A protein surface that mixes arginines, exposed backbone and aromatic rings poses a mixed chemical problem: a binder must complement charge, satisfy hydrogen bonds and cover nonpolar patches all at once. Our target, an acetyltransferase from Hyphomicrobiales, offers such a surface, and our binder is an antibody Fv. All structures and changes in binding here are predicted, not measured.

Target sequence: MTQTVQHDPSRHRFELAVDGETVFTEYRLTPGVITFLHTLTPPRLRGRGLAAIVVKAALDYARSEKLQVVPACWYVNEYIDTHPEFQDLRVQRAT

Starting design: VH: EVQLVQSGAEVKKPGDSLKISCKGSGYTFKYQAIGWVRQKPGKGLEWMGIIISDFDFERYSPSSLGQVSISVDKSISTAYLQWSSLKASDTAMYYCARQEPDSEESDSYDALDYWGQGTLVTVSS VL: QSVLTQPPSVSAAPGQKVTISCSGSNSNIDDYYISWYQQLPETAPKLLIYEDDKRPSGIPDRFSGSKSGTSATLGITGLQTGDEADYYCGTLDSILDMTVFGTGTKVTVL

Numbering runs sequentially along each chain. Binder residues are labelled heavy-chain or light-chain, and unlabelled residues belong to the target. Each candidate is made from the best design so far and compared with it.

We begin with heavy-chain F57→Y + E104→G. The phenylalanine, in CDR-H2, packs against L37 and A72; the glutamate, in CDR-H3, only grazes W74 and Y75. No effect on affinity is expected, and the starting design stays. The tyrosine keeps A72 and trades L37 for T35, so the ring seems to do much the same job with a hydroxyl attached.

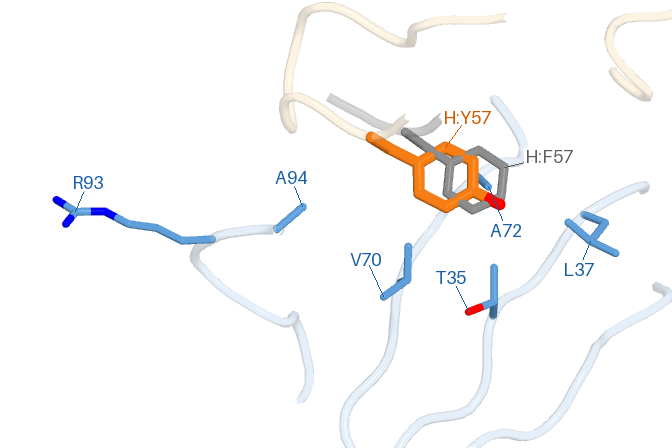
Heavy-chain F57→Y near T35, L37 and A72, with the old side chain gray, the new one orange and target residues blue. Only one of the repeated predictions is pictured each time, with dashes for its possible hydrogen bonds; only those that persist from model to model count as bonds in the text.

Now take heavy-chain S106→K with light-chain Y32→K. The serine hydrogen-bonds to R46 and the T41 backbone, while the CDR-L1 tyrosine lies against F24 and E26, bonding to the latter. Due to these mutations, the predicted interaction is severely undermined. No reliable pose emerges. A lysine beside R46 could be repelled, and the other substitution removes an aromatic contact.

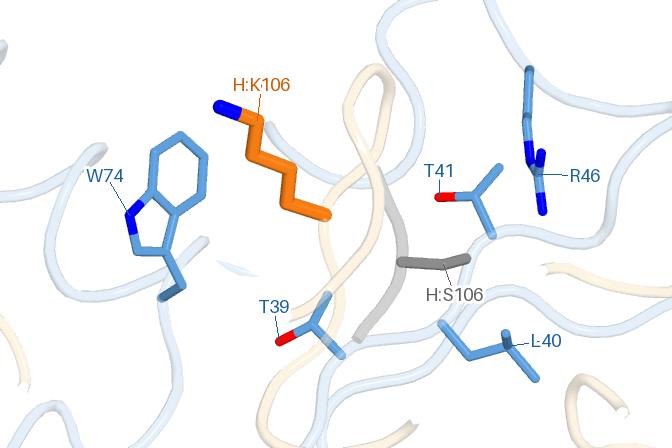
Heavy-chain S106→K beside T41 and R46.

The next candidate combines heavy-chain Y31→F + E105→R with light-chain Y33→R. The heavy-chain tyrosine contacts W74 and E78, the glutamate nestles among T41, R46, A51 and Y75, and the light-chain tyrosine bonds to R46 and the T41 backbone. With these mutations, the modelled association seems to deteriorate. The pose is uncertain, but two more arginines around R46 plausibly create repulsion.

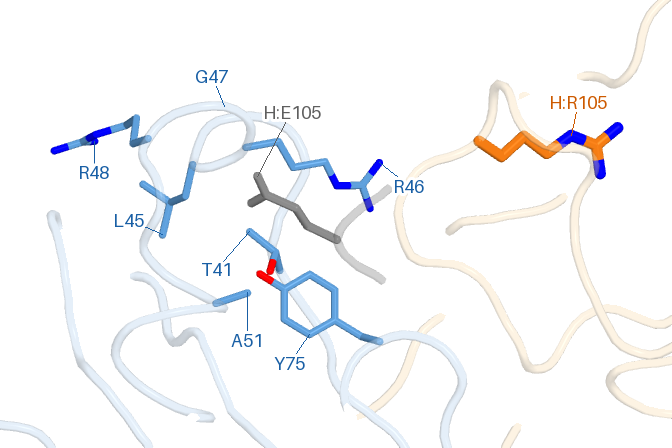
Heavy-chain E105→R near T41, R46 and G47, with the variant laid onto the earlier pose.

Heavy-chain F57→D with light-chain E51→Q alters the ring on L37 and A72 and the CDR-L2 salt bridge to R46. In a word, the prediction is worse. There is again no dependable pose. A carboxylate is a poor substitute on a nonpolar patch, and glutamine cannot form a salt bridge; either may contribute.

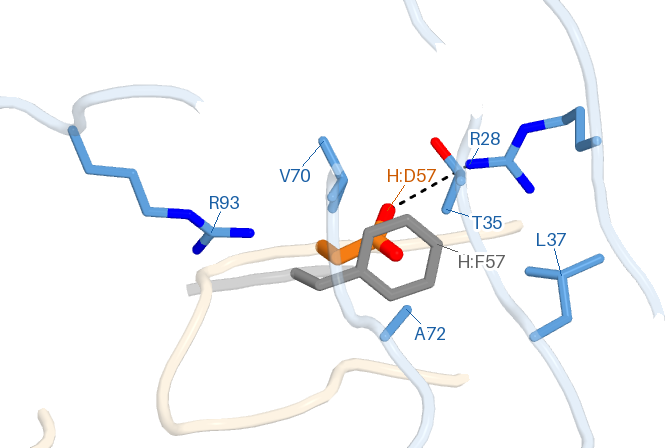
Heavy-chain F57→D near L37, V70 and A72.

Consider heavy-chain Y31→F + D56→N with light-chain D97→I. The original residues contact W74 and E78, rest against R93, and form a salt bridge with R28, respectively. Introduced into this binder, the set is predicted to be neutral. The pose shifts: phenylalanine meets W74 and N77, asparagine has no steady partner, and isoleucine reaches H38. New salt bridges to R44 and R46 may offset those lost at R11 and R28.

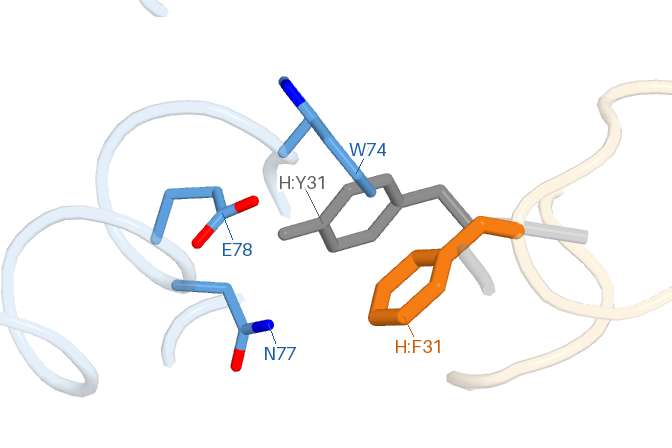
Heavy-chain Y31→F beside W74, N77 and E78.

Heavy-chain S106→V with light-chain E51→D changes two partners of R46, one hydrogen-bonded and one ionic. Against the best design so far, this variant ties on predicted affinity. Valine packs against R46, and the shorter acid keeps the salt bridge. The serine's hydrogen bonds therefore look replaceable.

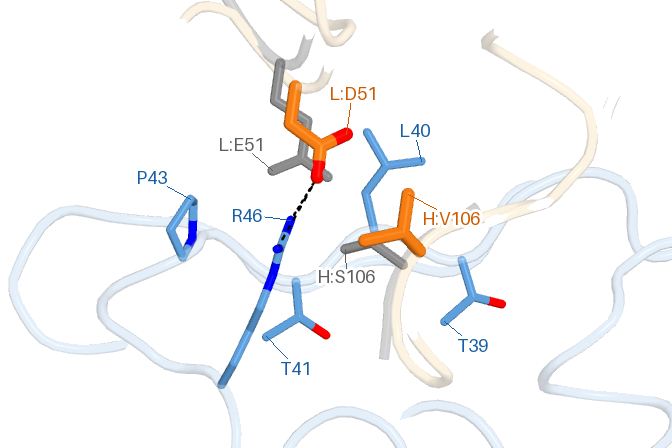
Heavy-chain S106→V and light-chain E51→D around T41 and R46.

Next comes heavy-chain F57→M + R59→K with light-chain Y32→A + Y33→W. The phenylalanine covers L37 and A72, and the arginine brushes L37. The tyrosines cover F24 and E26, and L40 and P43, each making hydrogen bonds too. The expected effect on affinity is detrimental. Without a trustworthy pose we can only suspect the cost of altering three aromatic contacts together.

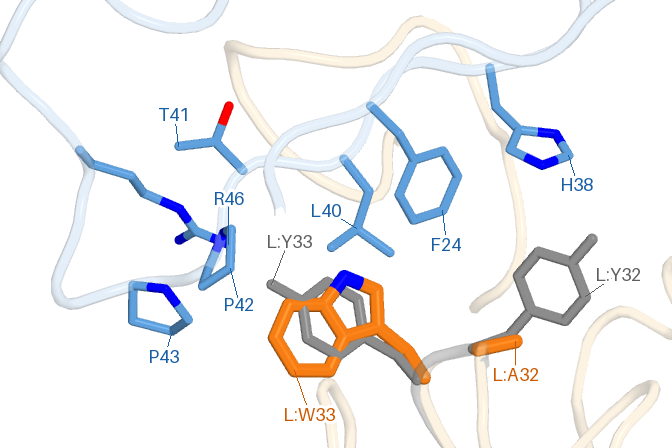
Light-chain Y32→A + Y33→W near F24, L40 and R46, with the variant laid onto the earlier pose.

Turn to heavy-chain F55→Y + S106→G + D107→N + Y109→Q. The phenylalanine sits on P71, A72, C73 and N77; the serine bonds to T41 and R46; the aspartate contacts T39, C73 and W74; and the tyrosine skims that area. Due to these mutations, the predicted interaction is reinforced, and all four are carried forward.

The new tyrosine hydrogen-bonds to N77, R90 and R93, and glycine makes a backbone bond with L40, while asparagine and glutamine contribute little contact. Salt bridges also appear from heavy-chain D54 to R93 and light-chain D31 to R13. These polar links may explain the gain, but no single mutation can be credited.

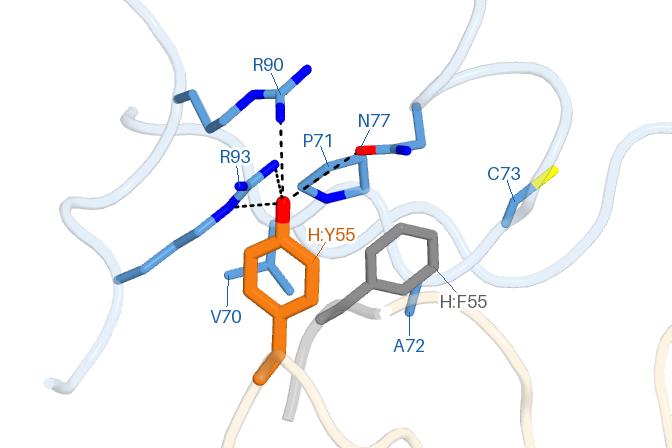
Heavy-chain F55→Y among P71, N77, R90 and R93.

Heavy-chain Y55→L with light-chain E51→Y replaces the ring bonded to N77, R90 and R93 and the acid paired with R46. With this pair, the modelled association seems to hold, and the best design so far stands. Leucine packs on A72, C73 and N77, while tyrosine lies against P43 and R46 and bonds to R46 and T41. Gains on one chain may balance losses on the other.

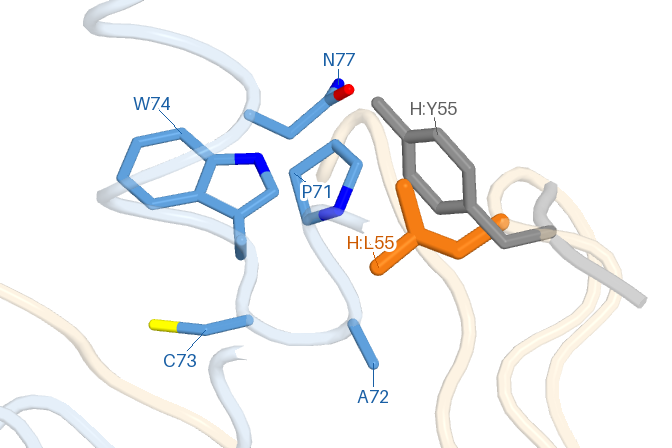
Heavy-chain Y55→L near A72, C73 and N77, with the old binder laid onto the new pose.

In heavy-chain D56→L with light-chain L92→W, the aspartate is now only marginally touching A94, and the CDR-L3 leucine rests on H38. Summed up in a word, the prediction is better, and both mutations are kept. The new leucine packs against A94, and tryptophan presents a broader face to H38. Extra buried surface is a likely reason, though the two contributions cannot be separated.

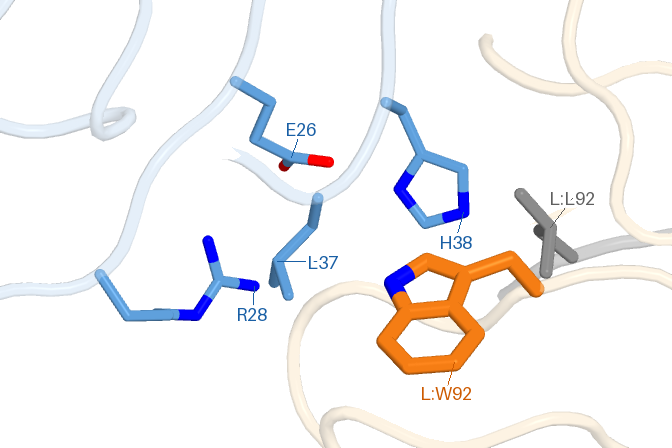
Light-chain L92→W near R28, L37 and H38.

Now try heavy-chain I52→D + F57→Y + G106→T with light-chain W92→Y. Isoleucine and phenylalanine share A72, glycine bonds to the L40 backbone, and tryptophan covers H38. Introduced together, these are a major setback for predicted binding. Aspartate finds no steady partner, threonine bonds to T39 and T41 instead, and the tyrosines still contact A72 and H38. Since heavy-chain F57→Y was tolerated earlier, a charge beside nonpolar A72 is a reasonable, unproven suspect.

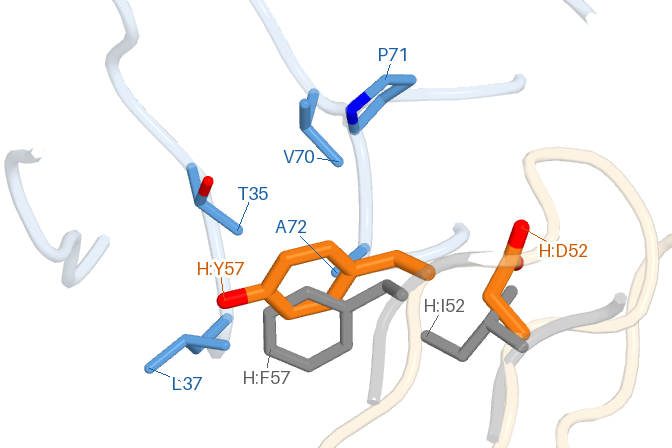
Heavy-chain I52→D + F57→Y near L37, V70 and A72.

Heavy-chain Y55→F + G106→S + D110→Y changes residues that hydrogen-bond to N77, R90 and R93, to L40, and to H38, respectively. Against the best design so far, the variant ties on computed affinity and is not adopted. Phenylalanine keeps some packing without the hydrogen bonds, serine regains T41 and R46, and tyrosine bonds to the A72 backbone. These exchanges may roughly cancel.

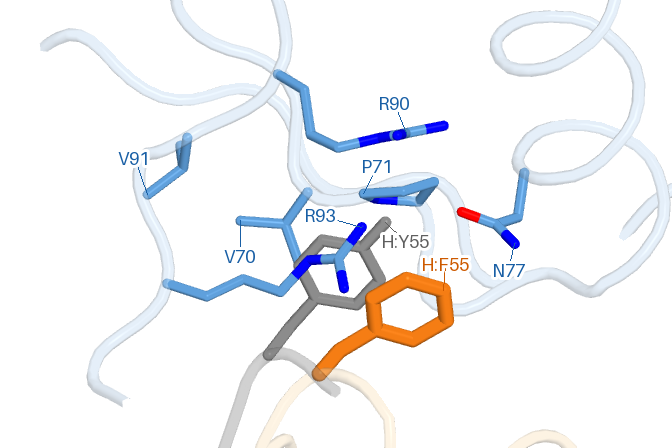
Heavy-chain Y55→F among P71, N77, R90 and R93.

Heavy-chain Y55→F + F57→M + S103→Y + D110→F involves the tyrosine bonded to N77, R90 and R93, the ring on T35, L37 and A72, a serine grazing W74, and the aspartate bonded to H38. The predicted effect on affinity is detrimental. The new rings pack on P71, W74 and H38, but those hydrogen bonds disappear and methionine misses L37. Added packing apparently fails to cover the losses.

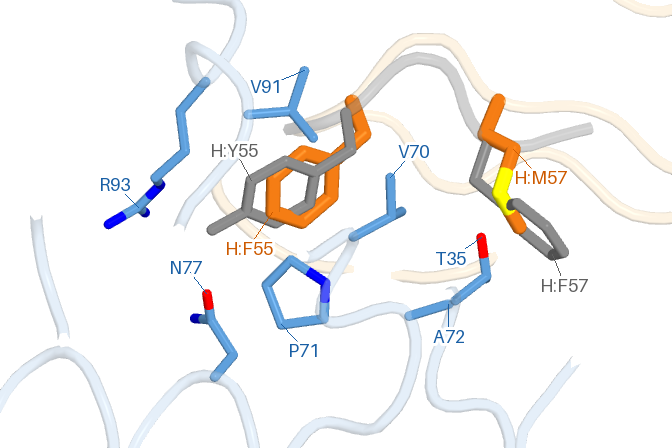
Heavy-chain Y55→F + F57→M near T35, P71, A72 and R93.

Take heavy-chain D54→E + D110→Y + A111→T. The first aspartate makes a backbone bond with A94, the second bonds to H38, and alanine has no steady target contact. Due to this set, the modelled interaction is reinforced, and all three go forward. Glutamate packs against R93 and forms a salt bridge, tyrosine rests on H38, and threonine stays out of contact. The acid's longer reach may help, although it is never tested alone.

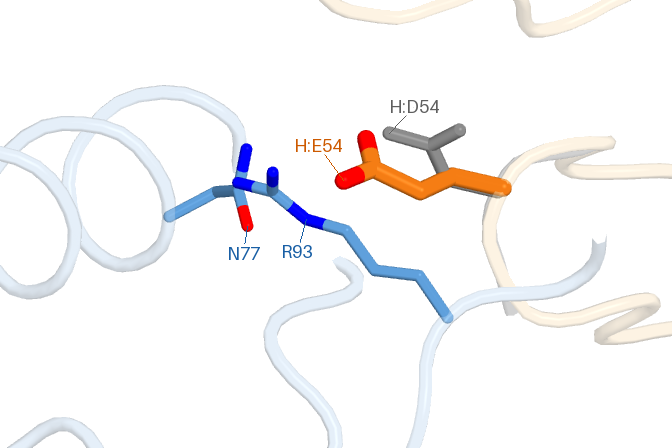
Heavy-chain D54→E near N77 and R93.

In heavy-chain A33→V + E104→G + Q109→N, the alanine lacks a target partner, the glutamate brushes W74 and Y75, and the glutamine now bonds to the A72 backbone. With these mutations, the predicted association seems to hold, so none is retained. The shorter amide loses A72, but heavy-chain Y31 gains a bond to the C73 backbone, perhaps in compensation.

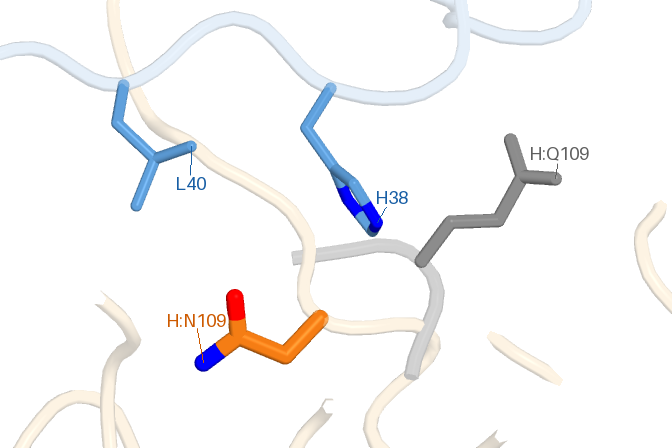
Heavy-chain Q109→N near H38 and L40, with the old binder laid onto the new pose.

Heavy-chain E104→G + L112→M changes that same lightly engaged glutamate and a leucine with no steady target contact. The one-word prediction is worse. Neither position gains a contact, while heavy-chain K30 loses a salt bridge to E78 and heavy-chain N107 leaves C73. The glycine has appeared in two neutral candidates, so methionine may disturb the loop indirectly; the local contacts do not settle it.

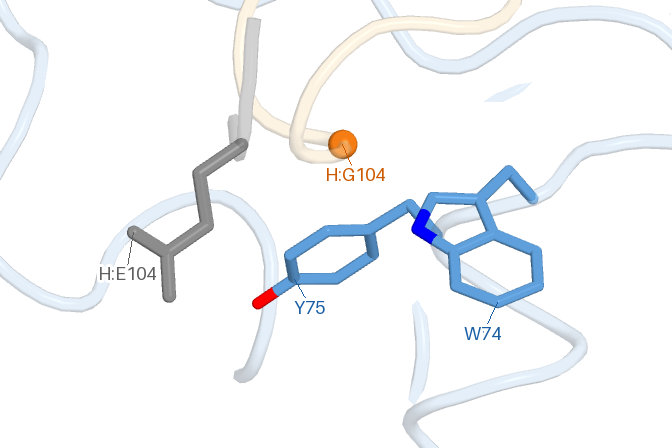
Heavy-chain E104→G beside W74 and Y75.

Consider heavy-chain E104→L with light-chain Y33→R + S94→G. The glutamate skims W74 and Y75, the serine skims E26 and R28, and the tyrosine covers L40 while bonding to T41 and R46. Introduced into this binder, the set is a large setback for expected binding. Leucine makes little contact, and glycine bonds to R28 through its backbone. Arginine keeps T41 but gives up L40 and puts positive charge beside R46, the likeliest penalty.

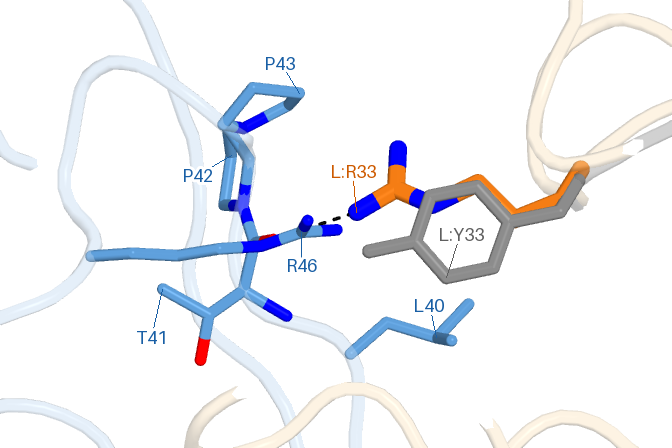
Light-chain Y33→R near L40, T41 and R46.

Heavy-chain F29→S + A33→V with light-chain I95→S changes three residues that make no steady target contact. Against the best design so far, this variant wins on predicted affinity and is kept. The new residues make no steady contact either, but heavy-chain Y31, F57 and R59 gain contacts with C73, V70 and L37, respectively. Loop repositioning is possible, though direct contacts cannot explain the result.

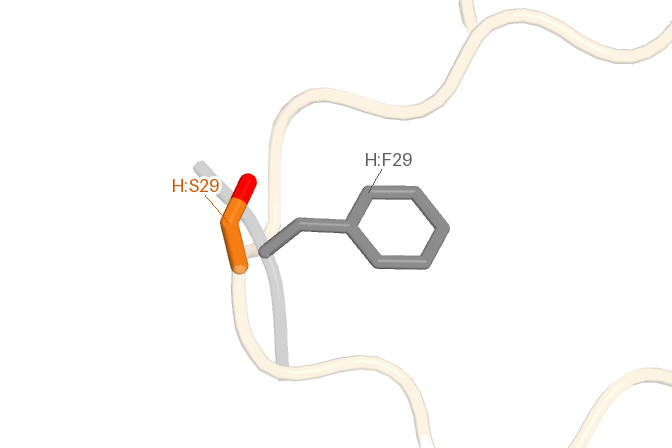
Heavy-chain F29→S, with no target residue close enough to draw.

This candidate is the best overall, with a confidently modelled interface and predicted binding far better than at the start. It carries heavy-chain F29→S + A33→V + D54→E + F55→Y + D56→L + S106→G + D107→N + Y109→Q + D110→Y + A111→T and light-chain L92→W + I95→S.

Final design: VH: EVQLVQSGAEVKKPGDSLKISCKGSGYTSKYQVIGWVRQKPGKGLEWMGIIISEYLFERYSPSSLGQVSISVDKSISTAYLQWSSLKASDTAMYYCARQEPDSEEGNSQYTLDYWGQGTLVTVSS VL: QSVLTQPPSVSAAPGQKVTISCSGSNSNIDDYYISWYQQLPETAPKLLIYEDDKRPSGIPDRFSGSKSGTSATLGITGLQTGDEADYYCGTWDSSLDMTVFGTGTKVTVL

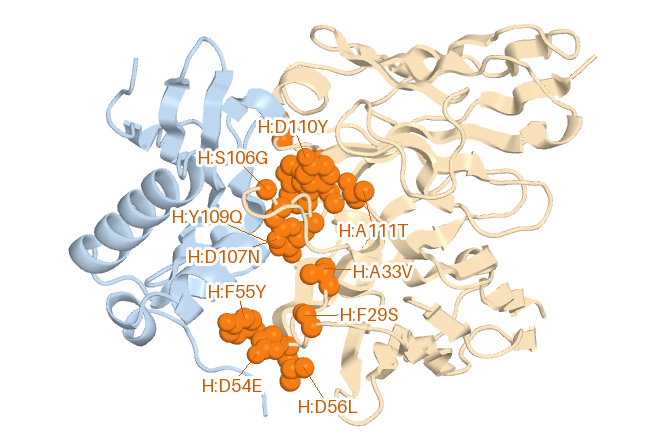
The final complex, with the target pale blue, the binder pale orange and side chains that differ from the start as orange spheres.

What does this target want? Around T41 and R46, the predictions favor acidic or hydrogen-bonding partners: heavy-chain E105, light-chain Y33, and an acid or tyrosine at light-chain position 51. Acids also suit the other arginines, with heavy-chain E54 facing R93, light-chain D31 facing R11 and R13, and light-chain D97 facing R28.

Around A72, they favor nonpolar packing from heavy-chain I52 and a ring at heavy-chain position 57. Nearby, heavy-chain Y31 and Q109 bond to exposed backbone, and heavy-chain Y55 combines packing with a hydrogen bond, although phenylalanine and leucine can be tolerated there. Aromatics suit H38, at light-chain position 92 and heavy-chain position 110, while light-chain Y32 covers F24 and E26 and heavy-chain L56 covers A94.

The predictions disfavor new positive charge near R46, carboxylates on the A72 patch, and replacing light-chain Y32 or Y33. Because every candidate combines mutations, these preferences remain inferences from recurring patterns.